Antibody Fv Design Against a Mouse SVEP1 Sushi Domain

The target is a Sushi domain of mouse Sushi, von Willebrand factor type A, EGF and pentraxin domain-containing protein 1.

Target sequence: RHCATFQKPKGVIISPPSCGKQPARPGMTCQLSCRQGYILSGVREVRCATSGKWSAKVQTAVCKD

Starting Fv, with heavy (HC) and light (LC) chains each numbered sequentially: VH: QVQLVQSGAEVKKPGASVKVSCKASGYTDTNNEVSWVRQAPGQGLEWMGWILPNLGDASYNQKLQGRVTMTTDTSTSTAYMELRSLRSDDTAVYYCARLPMVSGYYEEYWGQGTLVTVSS VL: DIVMTQSPDSLAVSLGERATINCKSSQSYYDYYYYTQTLTWYQQKPGQPPKLLIYWASNRASGVPDRFSGSGSGTDFTLTISSLQAEDVAVYYCQSKYGIYETFGQGTKLEIK

Computed backbone of the complex, before any changes:
Amino acid sequence: RHCATFQKPKGVIISPPSCGKQPARPGMTCQLSCRQGYILSGVREVRCATSGKWSAKVQTAVCKD
Amino acid sequence: QVQLVQSGAEVKKPGASVKVSCKASGYTDTNNEVSWVRQAPGQGLEWMGWILPNLGDASYNQKLQGRVTMTTDTSTSTAYMELRSLRSDDTAVYYCARLPMVSGYYEEYWGQGTLVTVSS
Amino acid sequence: DIVMTQSPDSLAVSLGERATINCKSSQSYYDYYYYTQTLTWYQQKPGQPPKLLIYWASNRASGVPDRFSGSGSGTDFTLTISSLQAEDVAVYYCQSKYGIYETFGQGTKLEIK
């Protein structure tokens, strides 16, 4: 089962850049970060679970000054 | 400071089951997977599986599929690994670890290990 | 299943000399959808849990001395210690992460000659 695409939260950097842009197989991992001068709040990383669900909701990530 | 504390050593007979606990303290990020790794005396590391605490989804070493179950209790920040139908070659130190999903992103945290002895 | 084979099983090296440990996987990582699946190296000292040294084949983890380096791709990977120190006596493991499964090599014991 594949994990769904998702839209990158504004101001959040996702690695690898392809994360969320196409359906992912279980085990795919993505990290979230902020540009210099900002602090990441909320979800810091996600993994595609064996159920086809992302381990957390990426949209809770926010970069704060 | 993050610390993983595992339950104490156990002695079991063949055919029994063992359930090892791993309690996290000082930790704030519940997204990290919990991995279980064992090591028989004088031998190498063997990956047993991982579990995602928020979803409860797990992946197990295929050699152990059908004998191992991993669970978590997020209210107590405790992970559990149960191994059934024990054999003498299951004698090992069992480690839990809270690892970043992307290696190198955060520090890794390992429990102190739990010796499980299966007497024949 | 992927099998990870290390060589040698044990190695004795004089202080200040170079130590080289090899790891070979039974198949290449070619899963089109997994861009972060790479080789990991761990160090384990007696009575301690493993410690991360190298991730993604060549990146040193935080706090790991510069004398440790990793290289390789495909099926062949190498851990190098450029100038062996006494505290480097340990067993070293490579580990693959491929899809939802993870596999350790059998380990290489490193000793002072």
């Amino acid at each position: 089962r594949h994990c769904a695409t998702f839209q990158k939260p504004k101001g959040v950097i996702i690695s690898p850049p392809s994360c969320g842009k196409q359906p992912a197989r279980p085990g795919m991992t993505c990290q979230l970060s902020c540009r210099q001068g900002y602090i990441l709040s909320g979800v810091r990383e996600v993994r595609c679970a064996t159920s086809g669900k992302w381990s957390a909701k990426v949209q809770t990530a926010v970069c704060k000054d | 400071q993050v610390q993983l504390v595992q339950s104490g050593a156990e002695v079991k007979k063949p055919g029994a089951s063992v359930k090892v606990s791993c309690k996290a303290s000082g930790y704030t990020d519940t997204n990290n997977e919990v991995s279980w790794v064992r090591q028989a005396p004088g031998q190498g590391l063997e990956w047993m599986g991982w579990i995602l605490p928020n979803l409860g989804d797990a992946s197990y070493n295929q050699k152990l599929q059908g004998r191992v179950t991993m669970t978590t209790d997020t209210s107590t920040s405790t992970a559990y690994m149960e191994l059934r139908s024990l054999r003498s070659d299951d004698t090992a130190v069992y480690y839990c670890a809270r690892l970043p999903m992307v290696s190198g992103y955060y520090e890794e945290y390992w429990g102190q290990g739990t010796l499980v002895t299966v007497s024949s | 299943d992927i099998v990870m084979t290390q060589s040698p099983d044990s190695l004795a090296v004089s202080l200040g000399e170079r130590a080289t440990i090899n790891c070979k996987s039974s198949q290449s990582y070619y899963d089109y959808y997994y861009y972060t699946q790479t080789l990991t190296w761990y160090q384990q000292k007696p009575g301690q849990p493993p410690k991360l040294l190298i991730y993604w084949a060549s990146n040193r983890a935080s706090g790991v001395p510069d004398r440790f380096s990793g290289s390789g791709s495909g099926t062949d990977f190498t851990l190098t210690i450029s100038s062996l120190q006494a505290e480097d006596v340990a067993v070293y493991y490579c580990q693959s992460k491929y899809g939802i499964y993870e596999t350790f090599g059998q380990g290489t014991k490193l000793e002072i000659k």

Every structure and binding effect here is a computer prediction rather than a measurement.

1. Q: Does a candidate with HC N54D and HC Y105I gain or lose predicted affinity compared with the starting design? A: Neither; predicted affinity is about the same. HC N54 in CDR-H2 only grazes target S55, and aspartate makes no lasting contact. HC Y105 in CDR-H3 packs against target Q31, which isoleucine hardly reaches. Neither original contact seems essential in this pose. The starting design remains the template, the best design so far.

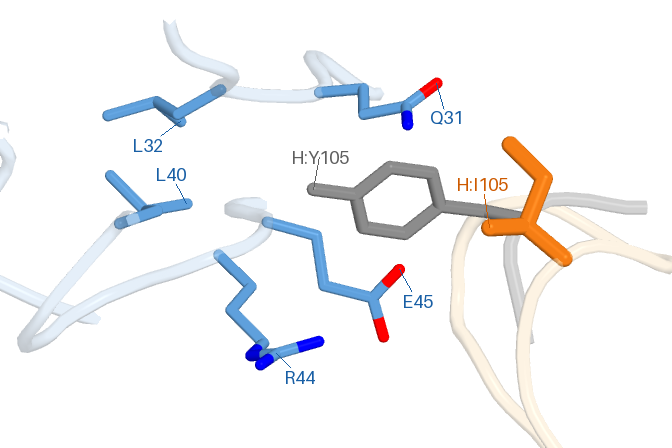
HC Y105I near target Q31, L40, R44 and E45, with the old side chain gray, the new one orange and target residues blue. Dashes in these pictures mark polar contacts in a single prediction; the discussion ignores those that don't recur across predictions.

2. Q: I need a binder at least as good as the template. Does a candidate with HC V102A, HC Y105T, LC Y34H and LC I100L clear that bar? A: Yes, and it is predicted to surpass it. The pose shifts. HC A102 gives up valine's packing on target T29, C30 and Q31, while HC T105 trades Q31 for a backbone hydrogen bond to target R44. LC H34 loses tyrosine's contact with target M28, and LC L100 adds target G27 to its packing on P26 and T50. HC M101 moves from target E45 and V46 toward G42 and V43. The new seating may explain the gain, but no replacement can be credited alone. All four enter the template.

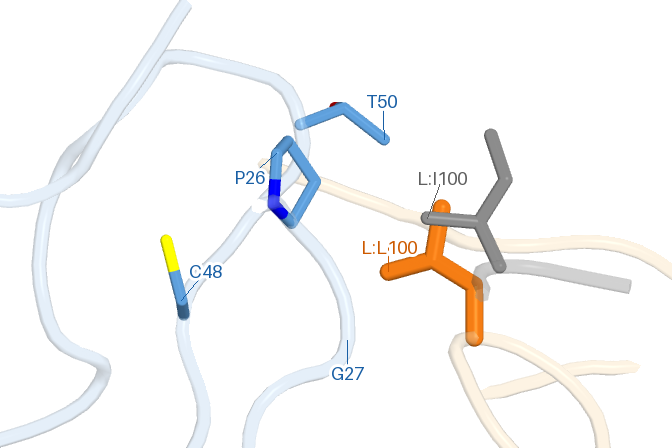
LC I100L with target P26, G27, C48 and T50.

3. Q: Do HC A102M and LC Y32H together favour or disfavour binding? A: They favour predicted binding, and the pose shifts again. HC A102 only brushes target R44, whereas methionine packs on target G42 and V43 and hydrogen-bonds to R44 through its backbone. HC M101 returns to target E45. LC H32 in CDR-L1 gives up tyrosine's packing and hydrogen bond at target R25 and skims P16 and S18. The long, flexible methionine plausibly helps seat CDR-H3, though its effect is not isolated. Both replacements join the template.

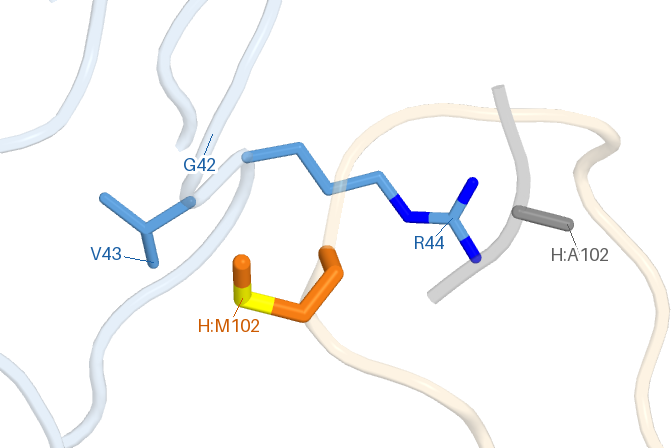
HC A102M with target G42, V43 and R44, the old binder overlaid on the new pose.

4. Q: Do HC M101L and LC H32D leave affinity intact? A: No, predicted affinity drops sharply. HC M101 forms backbone-to-backbone hydrogen bonds with target R44 and E45 and packs on E45 and V46. Leucine keeps only the E45 packing, while LC D32 settles against target S18. A branched side chain may keep the loop from pairing with the target backbone, although the added charge could also matter. The template stands.

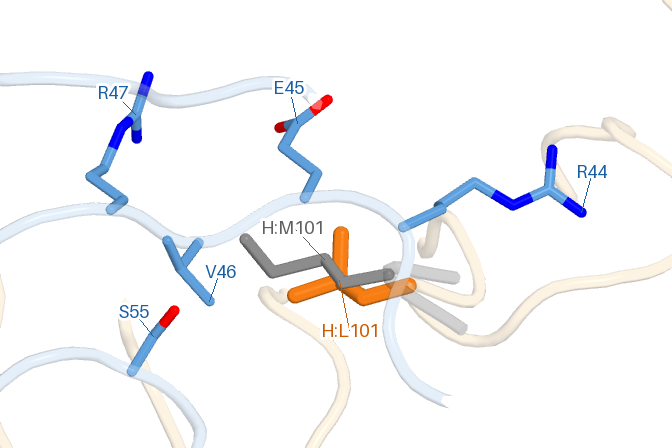
HC M101L with target R44, E45, V46, R47 and S55.

5. Q: Do HC N54D, HC M101L, HC Y106R and LC H34D compromise binding relative to the template? A: Yes, severely, according to the prediction. HC R106 swaps tyrosine's packing on target R44 for a salt bridge to target E45, but HC L101 again lacks methionine's backbone pairing. HC D54 loses the hydrogen bond that asparagine now makes to the target S55 backbone, and LC D34 loses histidine's packing on target R25. HC D57 also lets go of its bonds to target T50. The salt bridge apparently cannot offset these losses, and nothing is kept.

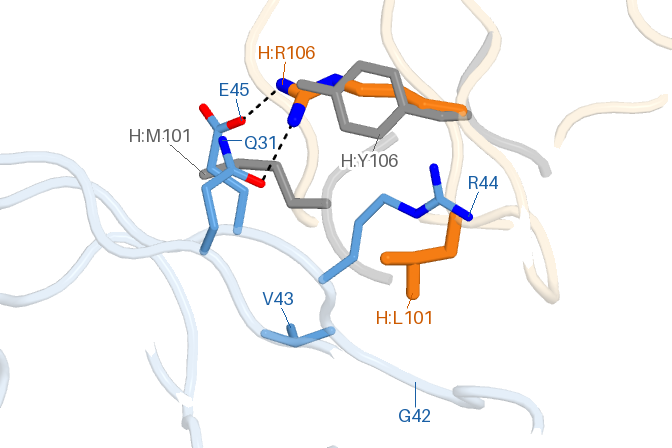
HC M101L and HC Y106R with target Q31 and G42 to E45, the old binder overlaid on the new pose.

6. Q: Should I prioritize HC W50K, HC N54D, LC Y33F and LC G99Y when choosing binders to make? A: No, deprioritize this candidate; predicted binding falls steeply. HC W50 packs against target R47, and lysine puts a probably repulsive positive charge there. LC Y99 packs on target G27 but lacks glycine's backbone hydrogen bond to R47. HC D54 again misses target S55, and LC F33 contacts target S18 instead of Q22. Disturbing R47 from both chains is a likely cause. The template is unchanged.

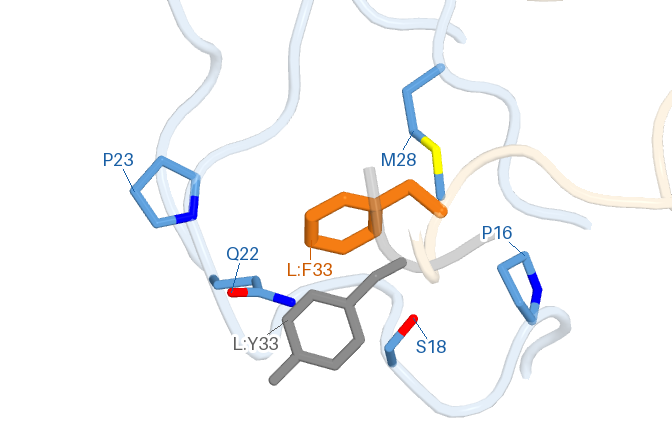
LC Y33F with target P16, S18, Q22, P23 and M28.

7. Q: Does a candidate with HC D57Y, HC M101F, HC E107L and LC Y55R gain or lose affinity? A: It loses much of its predicted affinity, and no reliable pose emerges. In the template, HC D57 hydrogen-bonds to the side chains and backbones of target T50 and S51, a network that a bulky tyrosine is unlikely to reproduce. HC M101 pairs with the target backbone, whereas HC E107 and framework residue LC Y55 only graze target R44 and Q31, respectively. The first two replacements are thus the likelier causes. None is retained.

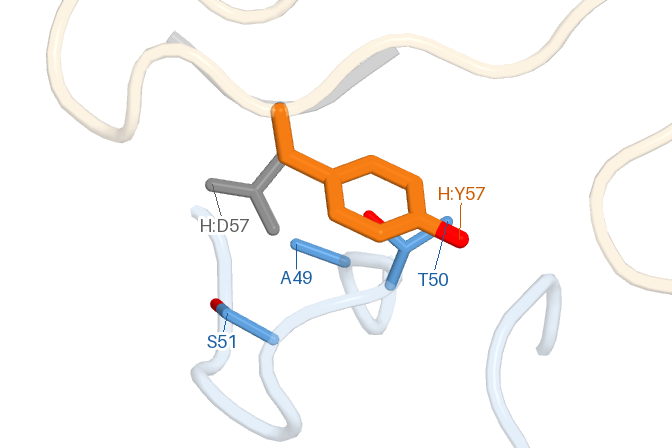
HC D57Y with target A49, T50 and S51, the candidate overlaid on the template's pose.

8. Q: I need to match or beat the template. Does a candidate with HC L55M and HC D57T manage that? A: No, it is predicted to fall far short, and its placement is uncertain. In the template, HC L55 packs on target K53 and HC D57 holds target T50 and S51. Threonine is polar, but it probably cannot accept hydrogen bonds as a carboxylate does. The methionine may share the blame. The template stays.

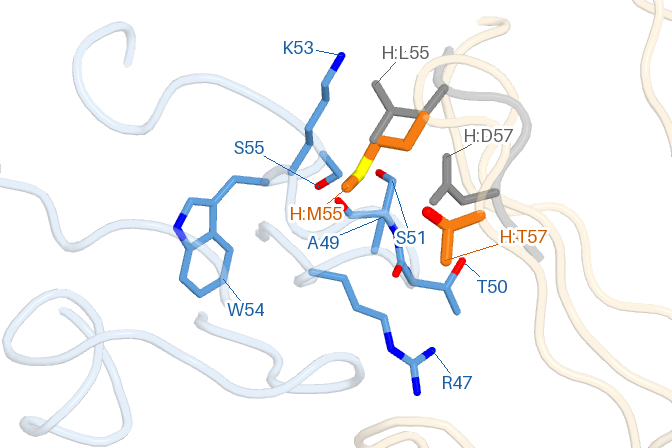
HC D57T and HC L55M with target R47, A49 to S51 and K53 to S55, the candidate overlaid on the template's pose.

9. Q: Do LC Y35E and LC L100H favour or disfavour binding? A: They strongly disfavour predicted binding, leaving no dependable pose. In the template, LC Y35 packs on target R25, and LC L100 in CDR-L3 lies against target P26, G27 and T50. Glutamate might seem a natural partner for arginine, but it removes the aromatic surface, while histidine brings polarity to a site that accommodates isoleucine and leucine. Either could be responsible, and neither is kept.

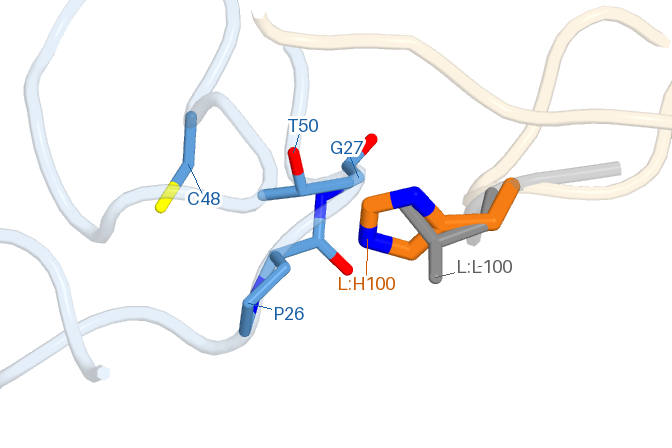
LC L100H with target P26, G27, C48 and T50, the candidate overlaid on the template's pose.

10. Q: Is affinity preserved with HC E33D, HC L55F, HC A58I and HC Y106W? A: No, predicted affinity plunges, and the candidate cannot be placed with confidence. HC E33 in CDR-H1 forms a salt bridge with target R47, and aspartate has less reach. The other replacements add bulk where HC L55 packs on target K53, HC A58 skims target T50 and HC Y106 packs on target R44. Crowding is possible, but without a pose the cause stays open. The template carries on.

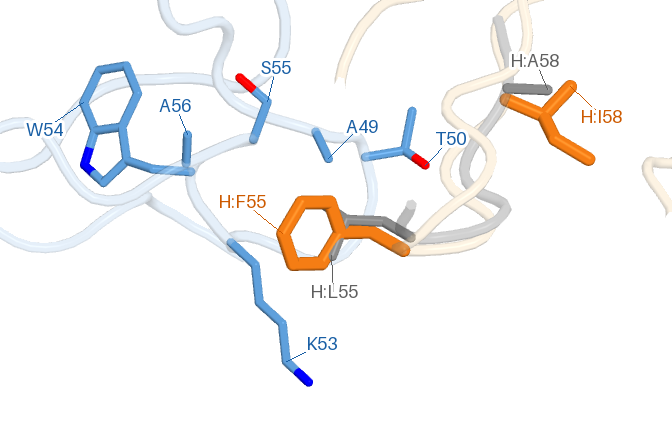
HC L55F and HC A58I with target A49, T50 and K53 to A56, the candidate overlaid on the template's pose.

11. Q: Do HC E33D, HC M101Y, LC D31Y and LC G99N compromise binding? A: Yes, the predicted loss is large. HC D33 keeps the salt bridge to target R47 but sits near the like-charged target E45. HC Y101 loses all of methionine's steady contacts, and HC N54 loses its bond to target S55. LC N99 preserves the backbone bond to R47, and LC Y31 grazes target R25 as aspartate does. The HC replacements therefore look the more costly. The template is retained.

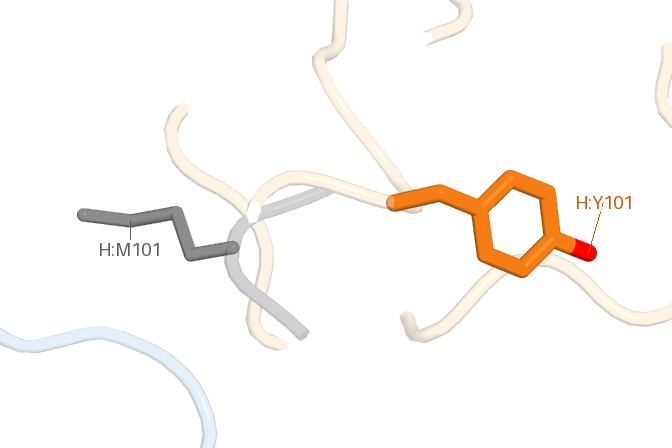
HC M101Y, with the old binder overlaid on the new pose and no target residue near enough to draw.

12. Q: Should I prioritize a candidate with HC S103A and HC Y106H? A: No, deprioritize it; predicted binding falls a long way. HC S103 hydrogen-bonds to the backbone of target L40 and G42 and packs on L40 and S41. Alanine has no hydroxyl and keeps only the S41 contact. HC H106 still packs on target R44 as tyrosine does, which points to the serine's lost bonds without proving them responsible. Neither replacement is adopted.

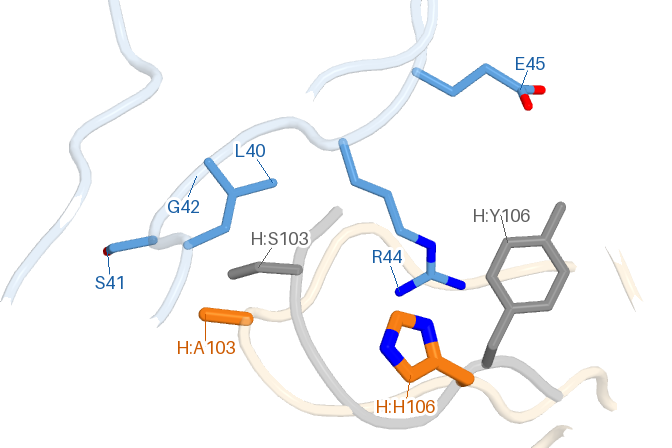
HC S103A and HC Y106H with target L40, S41, G42, R44 and E45.

13. Q: Does a candidate with HC G104K and LC D31S gain or lose affinity? A: It loses predicted affinity by a wide margin. HC G104 hydrogen-bonds through its backbone to target R44, whereas lysine makes no stable contact. The loop may need glycine's flexibility, and a positive charge is a doubtful neighbour for arginine. LC S31 moves from the fringe of target R25 to pack on P16. New hydrogen bonds link HC S103 to R44 and LC W56 to target E45, but LC K97 ends up near the like-charged target R47. The template holds.

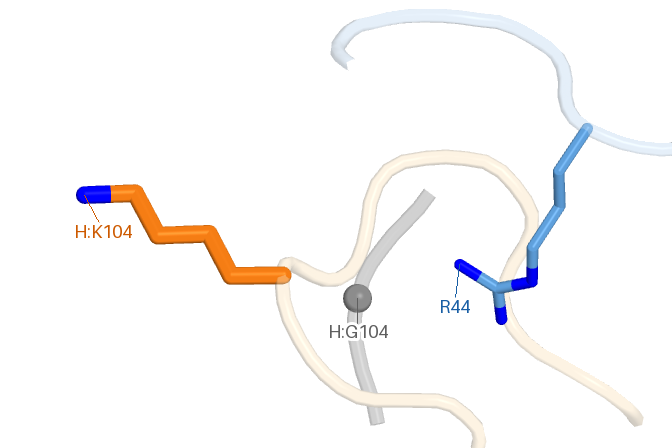
HC G104K with target R44.

14. Q: I need something no worse than the template. Does a candidate with HC N31D, HC M101P, HC Y106W and LC Y35F qualify? A: No, it is predicted to fall well short, in a shifted pose. HC P101 loses methionine's contacts with target R44 to V46, perhaps because proline lacks a backbone NH and stiffens the loop. HC W106 still packs on R44, but LC F35 leaves target R25, and HC D31 loses a faint contact with target S55 and A56. HC N54 also releases S55, and LC K97 again approaches target R47. None of these replacements is carried forward.

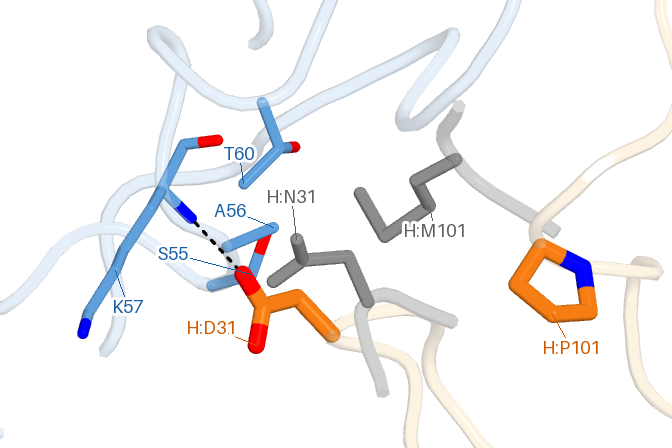
HC M101P and HC N31D with target S55, A56, K57 and T60, the old binder overlaid on the new pose.

15. Q: Do HC D57I and HC Y106N favour or disfavour binding? A: They heavily disfavour predicted binding, and no credible pose is found. Isoleucine's side chain cannot make the hydrogen bonds of HC D57 to target T50 and S51, and asparagine lacks the ring that HC Y106 lays against target R44. Tyrosine, threonine and isoleucine at HC 57 all accompany a lost pose, suggesting that aspartate matters, though none is tested alone. The template is unchanged.

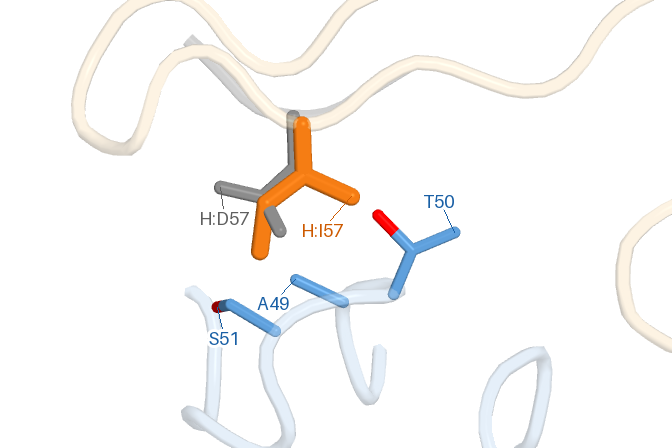
HC D57I with target A49, T50 and S51, the candidate overlaid on the template's pose.

The best design overall is candidate 3, which differs from the start by HC V102M, HC Y105T, LC Y32H, LC Y34H and LC I100L. It is predicted to bind far better than the start, with moderate confidence in the modelled interface.

Final sequence: VH: QVQLVQSGAEVKKPGASVKVSCKASGYTDTNNEVSWVRQAPGQGLEWMGWILPNLGDASYNQKLQGRVTMTTDTSTSTAYMELRSLRSDDTAVYYCARLPMMSGTYEEYWGQGTLVTVSS VL: DIVMTQSPDSLAVSLGERATINCKSSQSYYDHYHYTQTLTWYQQKPGQPPKLLIYWASNRASGVPDRFSGSGSGTDFTLTISSLQAEDVAVYYCQSKYGLYETFGQGTKLEIK

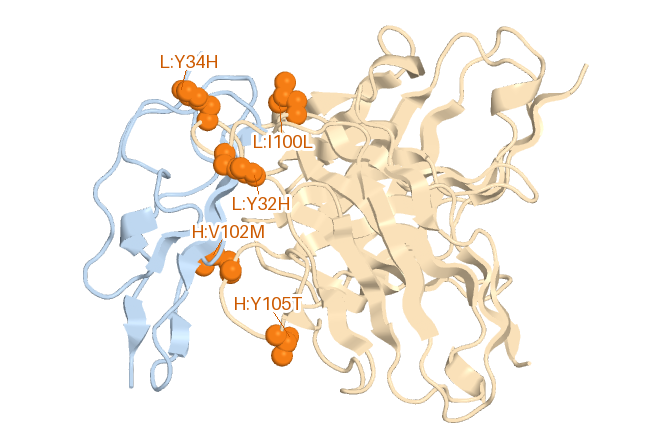
The whole final complex, with the target pale blue, the binder pale orange and the side chains that differ from the start as orange spheres.

The predictions favour a CDR-H3 that lies along target L40 to V46, held largely by backbone hydrogen bonds. That means flexible methionines at HC 101 and 102, serine at HC 103, glycine at HC 104, and HC T105 and Y106 against target R44. Target R47 is best met by the acidic HC E33 and LC E102, the ring of HC W50 and the backbone of LC G99. In CDR-H2, the predictions favour aspartate at HC 57 for target T50 and S51, asparagine at HC 54 for the S55 backbone, and leucines at HC 52 and 55 for packing on A49, S55 and K53. They also favour an aliphatic residue at LC 100 over target P26 and G27, and rings at LC 34 and 35 against target R25.

Because the replacements come in groups, the cautions are inferences. The predictions argue against branched, aromatic or proline residues at HC 101, against giving up the carboxylate at HC 57 or the hydroxyl at HC 103, and against positive charge near target R47 or at HC 104.